# Fitting a nanobody to the helices of protein C10

How does a binder grip a surface where opposite charges sit beside hydrophobic side chains? On this mostly helical face of molluscan protein C10, aspartates and glutamates mingle with lysines and leucines, so a side chain that suits one neighbour may repel or crowd another. All structures and binding outcomes here are computed, not measured.

Target: MAAPLQHFSLQDCKNALSDVLDALKEGENFQRLEEAKISAGNDMLRTMQIVFPVATNIQMTVIERYGFPPDGEGIIRFTQAVKMYEKQDEEIQQLNHALKTLLIPSVTVVPSGPEQHNGS

Starting nanobody: EVQLVESGGGLVQPGGSLRLSCTTSTSTFSLFKAGWYRQAPGKQRELVASIKLSGRTKYADSMKGRFTISRDNARNTVFLEMNNLTTEDTAVYYCNARRYAATGGEIHYWGQGTQVTVSS

A model of the two together, with the target as the first chain:
Amino acid sequence: MAAPLQHFSLQDCKNALSDVLDALKEGENFQRLEEAKISAGNDMLRTMQIVFPVATNIQMTVIERYGFPPDGEGIIRFTQAVKMYEKQDEEIQQLNHALKTLLIPSVTVVPSGPEQHNGS
Amino acid sequence: EVQLVESGGGLVQPGGSLRLSCTTSTSTFSLFKAGWYRQAPGKQRELVASIKLSGRTKYADSMKGRFTISRDNARNTVFLEMNNLTTEDTAVYYCNARRYAATGGEIHYWGQGTQVTVSS
Repeated sequence: MAAPLQHFSLQDCKNALSDVLDALKEGENFQRLEEAKISAGNDMLRTMQIVFPVATNIQMTVIERYGFPPDGEGIIRFTQAVKMYEKQDEEIQQLNHALKTLLIPSVTVVPSGPEQHNGS
Repeated sequence: EVQLVESGGGLVQPGGSLRLSCTTSTSTFSLFKAGWYRQAPGKQRELVASIKLSGRTKYADSMKGRFTISRDNARNTVFLEMNNLTTEDTAVYYCNARRYAATGGEIHYWGQGTQVTVSS
């Protein structure tokens, strides 16, 4: 129904969110993000100032593959597309919630611990 | 609850080829990243290949273009084409599917494995 961006389908949105989550958890990106989270602690203002820019820079490299400018305008457009699809698709809701959980300062909600009870 | 069933293993001579298939019980396979792992006797399970929701692939360095992973979301199936096999490829091959949970963690599902034996 809505056509927020040319050639950015519902499945593309799922693919992009999955790729963003992968990028945030891998290698040097994971280390930088964890260092930022430690620096910000449970303070939401510091999280917005320290954690979100790190996450945004990582996101820029991912969303460029989906046709978004690798800058603040691209992030805004991507976020708007996600919000649009989130309203109509439970799977997008789940992926977007997973992303927010990785960035939110509450430590007991984020599954940063072992995943030994999953996957078998 | 997702179940994975591998097929296509067997006995093959060195230099030969096999195609492995893994069919999933879920109709939402398009949300899953998938992969093939293998485990030789006395060794740890190792990644062979993986494929993202988008179809982008990753291969272990030792596979060097001999193996190809692909997916058919309409049939809820992931494939592994194995060419130019050697005795060192002898192992049980496991299908893996994974998705992000709302908590930010990854949930992994595993098949029971299919035996590939490369012997003269």

Numbering runs sequentially along each chain, without an antibody scheme. Every mutation is in the nanobody, and each variant is compared with the parent sequence, the best design so far.

## 1. Lys33 to Ser

Lys33 to Ser, in CDR1, appears highly detrimental to predicted binding. The lysine forms a salt bridge with target Asp22, whereas the variant has no reliable pose. Serine may be too short to reach that carboxylate.

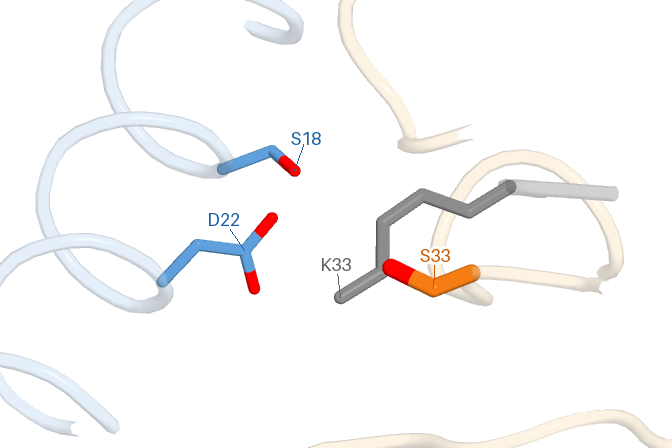
Lys33 to Ser near target Ser18 and Asp22, with the old side chain gray, the new one orange and target residues blue. These views use one predicted model apiece and draw its polar contacts as dashes; some don't hold up in repeat predictions, and the text doesn't count them.

## 2. Gly104 to Phe

Next to the parent sequence, the Gly104 to Phe variant is predicted to bind far worse. This CDR3 glycine hydrogen-bonds through its backbone to target Lys25. The variant cannot be placed confidently, perhaps because the loop tolerates a side chain poorly here.

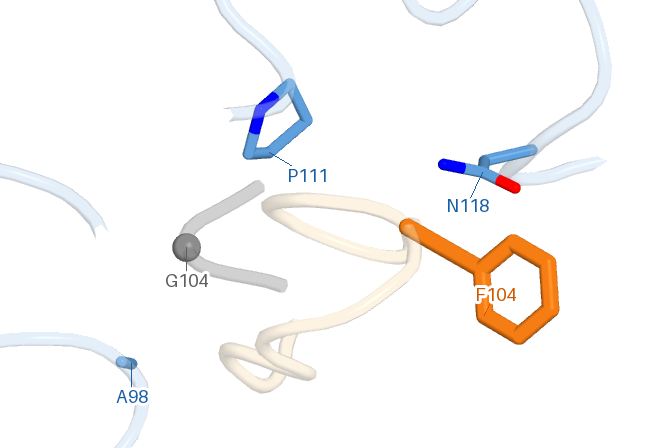
Gly104 to Phe, overlaid on the parent's pose, with target Ala98, Pro111 and Asn118.

## 3. Ala102 to Arg

Owing to Ala102 to Arg in CDR3, the modelled complex strengthens. A backbone hydrogen bond to target His97 gives way to packing against Gln94 and His97, while nanobody Arg99 loses its hydrogen bond to Gln94. Arginine's long side chain probably covers enough surface to compensate. This variant becomes the parent.

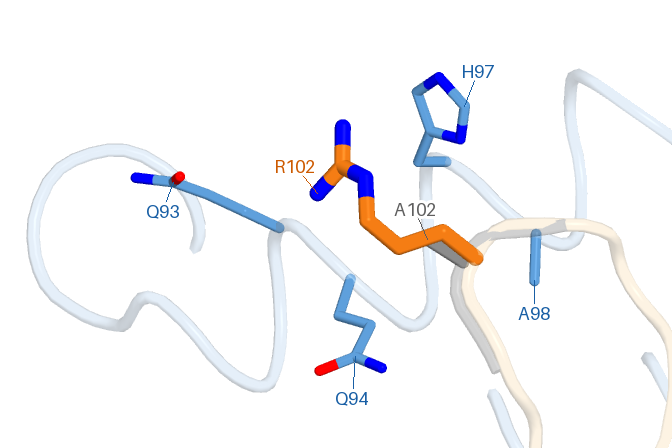
Ala102 to Arg beside target Gln93, Gln94, His97 and Ala98.

## 4. Thr28 to Tyr

According to the prediction, the Thr28 to Tyr variant binds much worse than the parent. No dependable pose emerges. Since this CDR1 threonine has no stable contact with the target, the contacts leave the loss unexplained.

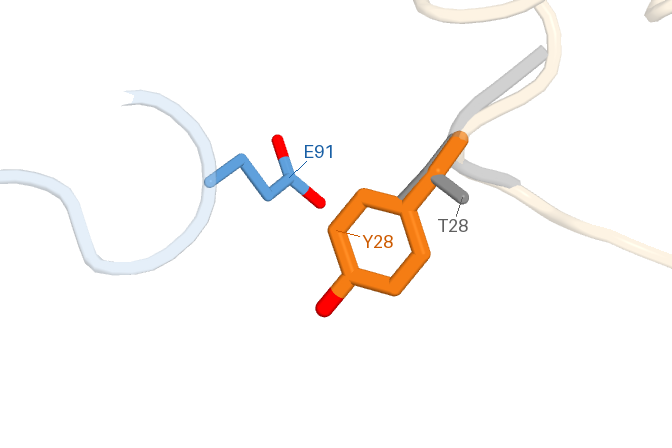
Thr28 to Tyr, overlaid on the parent's pose, with target Glu91.

## 5. Leu31 to Ser, Leu53 to Arg, Gly105 to Asp

As I read it, combining Leu31 to Ser, Leu53 to Arg and Gly105 to Asp is a predicted gain for binding. In CDR1, packing on target Lys14 and Glu91 becomes a serine hydrogen bond to Glu91. In CDR2, position 53 trades packing on Asn15 and Ser18 for packing on Lys14 and a salt bridge to Glu91. Position 105 still only grazes Lys25.

Polar partners plausibly suit Glu91 better than leucine does, but no single mutation can take the credit. All three carry forward.

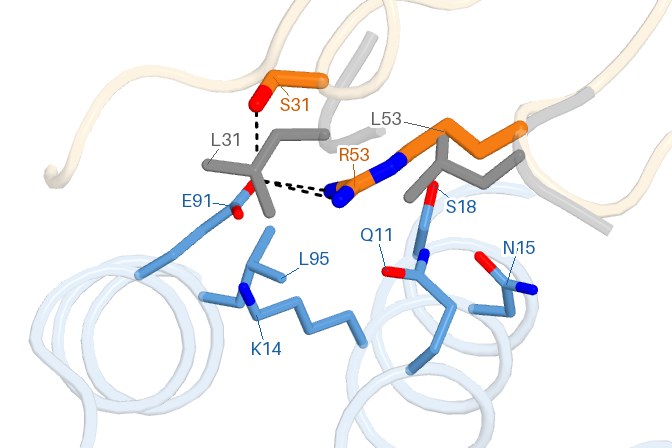
Leu53 to Arg and Leu31 to Ser among target Gln11, Lys14, Asn15, Ser18, Glu91 and Leu95.

## 6. Ser54 to Thr, Arg99 to Asn, Asp105 to Phe

Here's the deal with Ser54 to Thr, Arg99 to Asn and Asp105 to Phe: the variant is expected to bind worse. Position 54 still packs on target Asn15, 105 still grazes Lys25, and 99 loses a faint touch on Gln94. Nanobody Arg53 even gains a hydrogen bond to Asn15, and Tyr100 packing on Leu95, so the contacts offer no clear cause.

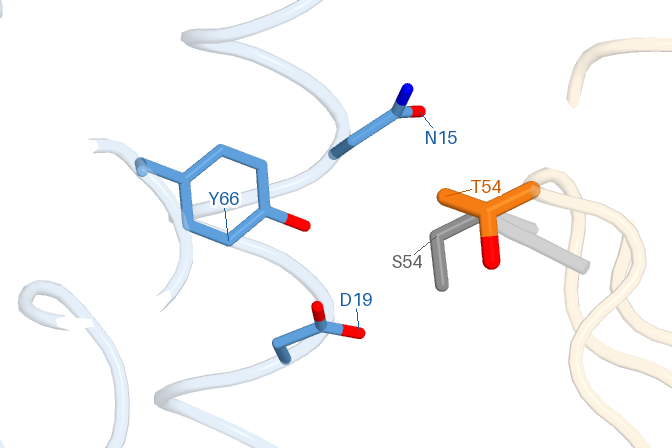
Ser54 to Thr near target Asn15, Asp19 and Tyr66.

## 7. Lys33 to Asn

Lys33 to Asn appears beneficial to computed binding. A hydrogen bond replaces the salt bridge and packing with target Asp22, and nanobody Arg53 gains a hydrogen bond to Asn15 and packing on Ser18. Taken with the serine result, this suggests that position 33 needs polar reach more than charge. Asn33 joins the parent sequence.

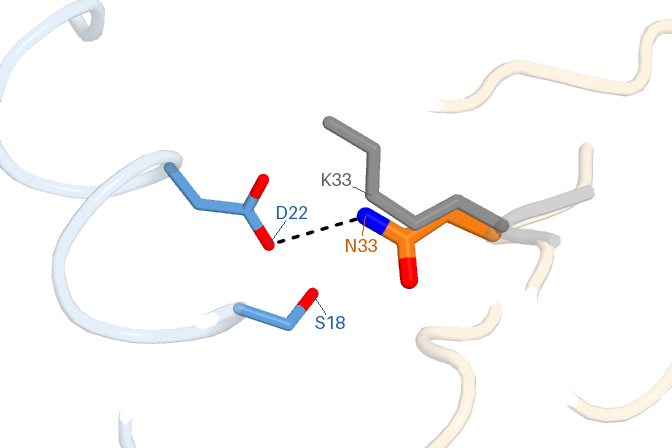
Lys33 to Asn beside target Ser18 and Asp22.

## 8. Ser31 to Gly

Next to the parent, the Ser31 to Gly variant binds about equally well in the model. The hydrogen bond to target Glu91 fades to a light touch. That bond seems dispensable, possibly because nanobody Arg53 also engages Glu91. The parent keeps serine.

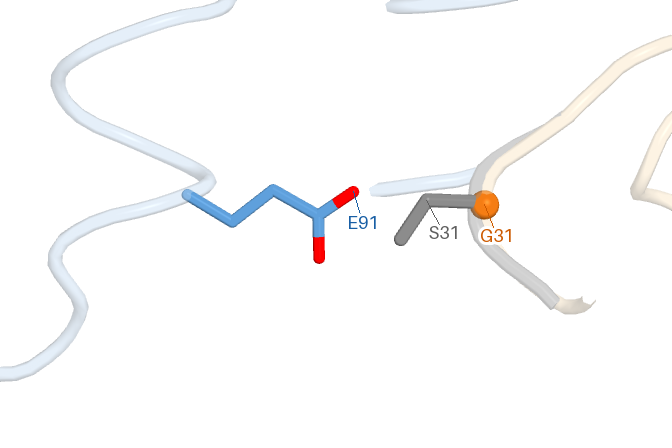
Ser31 to Gly beside target Glu91.

## 9. Arg53 to Tyr, Arg98 to Asn, Glu106 to Gln

With Arg53 to Tyr, Arg98 to Asn and Glu106 to Gln, the predicted complex weakens sharply, and its pose is uncertain. In the parent, Arg53 forms a salt bridge with target Glu91 and Arg98 with Asp22, while Glu106 packs on Lys25 near the like-charged Asp22. Removing the arginines may outweigh any relief from repulsion, though the effects cannot be separated.

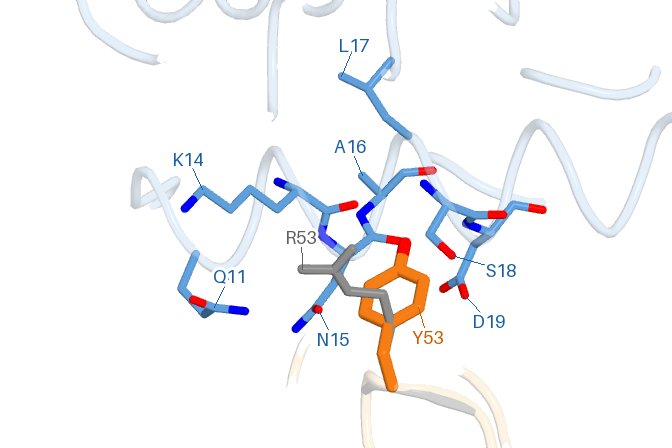
Arg53 to Tyr, overlaid on the parent's pose, with target Gln11 and Lys14 through Asp19.

## 10. Thr103 to Met

The prediction has the Thr103 to Met variant binding worse than the parent. Threonine brushes target Ala98, Thr101 and Leu102. Methionine packs on Thr101, but nanobody Arg102 loses its packing on Gln94, so the longer side chain may shift its CDR3 neighbour.

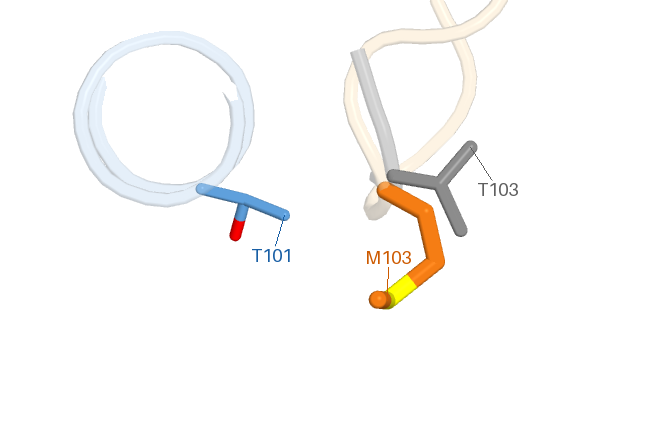
Thr103 to Met beside target Thr101.

## 11. Gly104 to Arg

To my eye, Gly104 to Arg is a large loss for modelled binding. The backbone bond to target Lys25 survives, joined by another to Thr101, a salt bridge to Glu34 and packing on Leu102. Nanobody Tyr100 also gains packing on Leu95. Arginine does approach the like-charged Lys37, but phenylalanine's loss suggests a broader problem with replacing glycine.

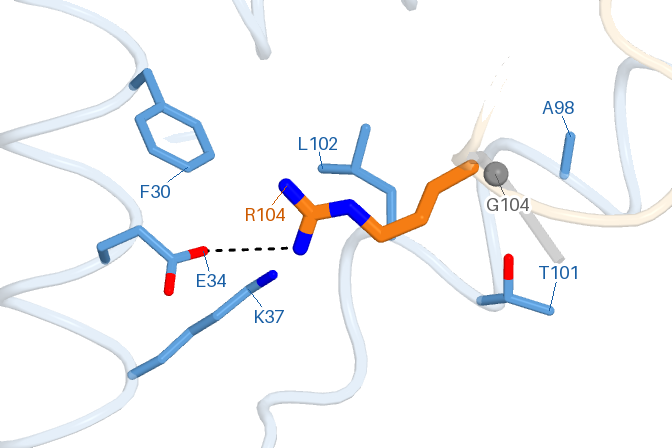
Gly104 to Arg among target Phe30, Glu34, Lys37, Ala98, Thr101 and Leu102.

## 12. Arg99 to Lys

The story with Arg99 to Lys is that predicted binding stays about the same. Neither side chain holds a lasting target contact, and the charge is conserved. Arginine stays.

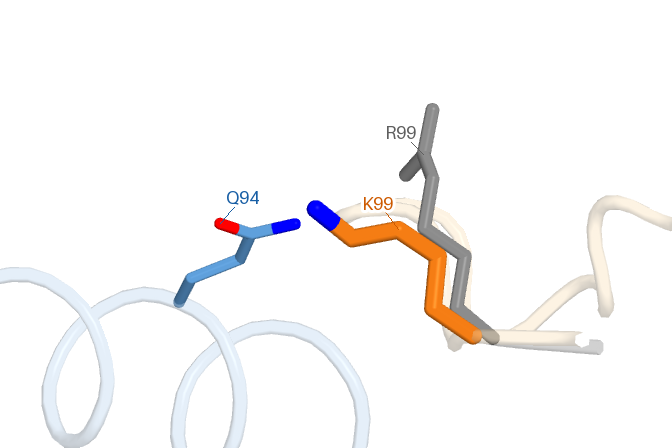
Arg99 to Lys near target Gln94.

## 13. Gly104 to Glu

Gly104 to Glu appears detrimental to computed binding, though less so than arginine. Glutamate keeps the backbone bond to target Lys25, hydrogen-bonds to Thr101 and packs on Leu102. With either charge disfavoured, the loop may depend on glycine's small size or backbone freedom.

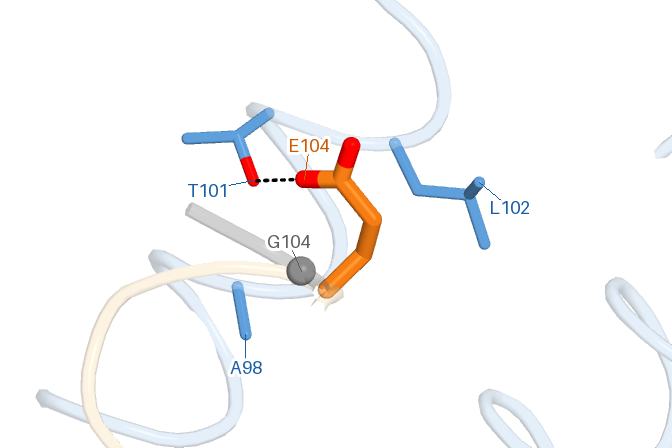
Gly104 to Glu near target Ala98, Thr101 and Leu102.

## 14. Asn33 to Val

Next to the parent, the Asn33 to Val variant is expected to bind worse. Valine's side chain cannot hydrogen-bond to target Asp22 and only skims it and Ser18. Nanobody Arg53 also loses its hold on Asn15 and Ser18, hinting that asparagine helps seat CDR2.

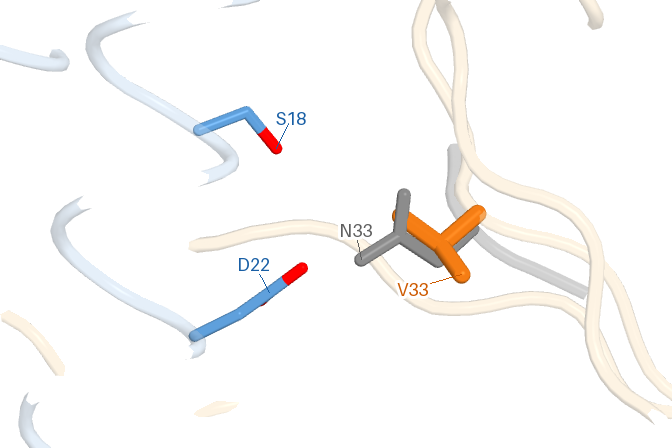
Asn33 to Val beside target Ser18 and Asp22.

## 15. Tyr100 to Glu

Owing to Tyr100 to Glu, the modelled complex weakens greatly. This CDR3 tyrosine packs on target Leu21, Asp22 and Lys25 and hydrogen-bonds to Asp22, including its backbone. Glutamate retains only the Leu21 packing and sets a negative charge beside Asp22, while nanobody Arg102 slips off Gln94. Lost packing and repulsion probably both contribute.

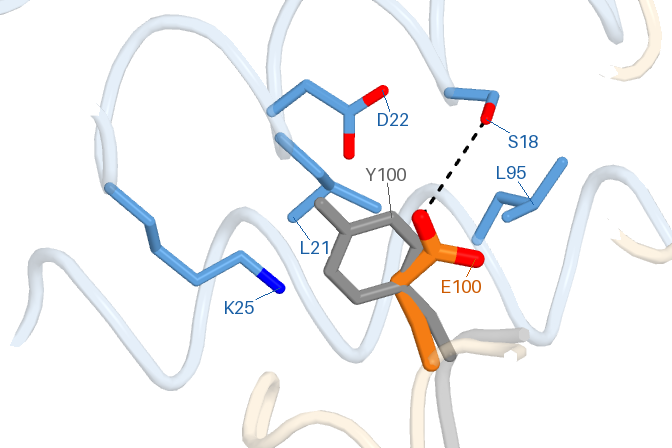
Tyr100 to Glu among target Ser18, Leu21, Asp22, Lys25 and Leu95.

## 16. Ser31 to Arg, Arg99 to Ile, Gly104 to Met

According to the prediction, the variant with Ser31 to Arg, Arg99 to Ile and Gly104 to Met binds far worse. Arg31 packs on target Glu91 and forms a salt bridge with it, Ile99 has no stable contact, and Met104 keeps the Lys25 backbone bond while packing on Leu102. Earlier variants make losing glycine the likeliest cause, but it is not isolated here.

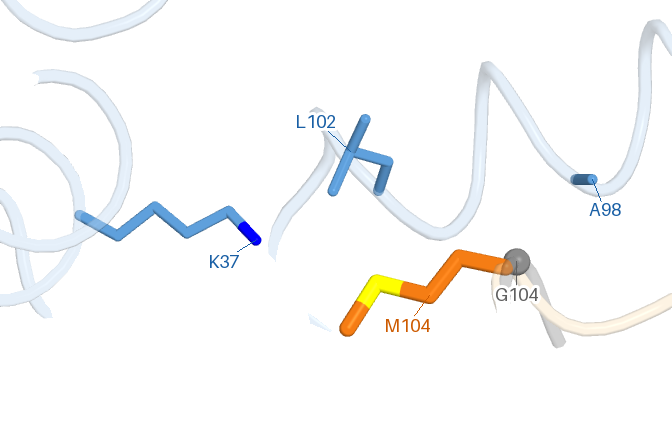
Gly104 to Met near target Lys37, Ala98 and Leu102.

## What this target wants

The best design is variant 7, carrying Leu31 to Ser, Lys33 to Asn, Leu53 to Arg, Ala102 to Arg and Gly105 to Asp. It is predicted to bind far better than the start, with moderate confidence in its interface.

Final nanobody: EVQLVESGGGLVQPGGSLRLSCTTSTSTFSSFNAGWYRQAPGKQRELVASIKRSGRTKYADSMKGRFTISRDNARNTVFLEMNNLTTEDTAVYYCNARRYARTGDEIHYWGQGTQVTVSS

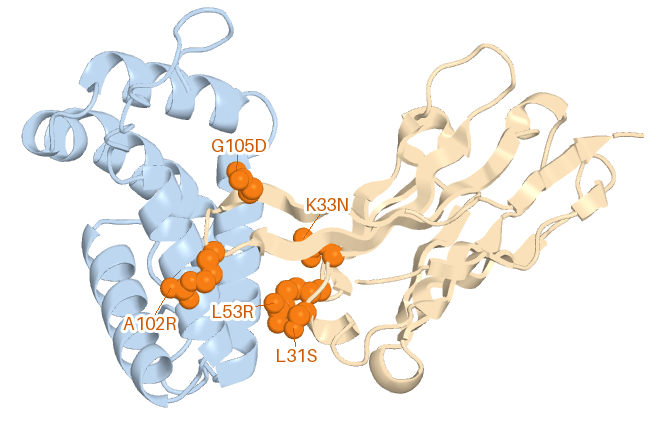
The final complex, with the target pale blue, the nanobody pale orange and side chains that differ from the start as orange spheres.

The predictions favor surrounding target Asp22 with hydrogen-bond donors and positive charge: nanobody Asn33, Lys52, Arg98 and the aromatic Tyr100, which also covers Leu21 and Lys25. They favor long, basic side chains at 53, reaching Glu91, and at 102, lying against Gln94 and His97. The evidence for Arg53 and Arg98 comes from contacts and combined mutations, and for Lys52 from contacts alone. Position 31 accepts serine or glycine, and 99 arginine or lysine.

They disfavor serine or valine at 33, an acid at 100, and bulkier residues at 28 and 103. Most consistently, they favor keeping glycine at 104, where every replacement tried fares worse even when it adds contacts.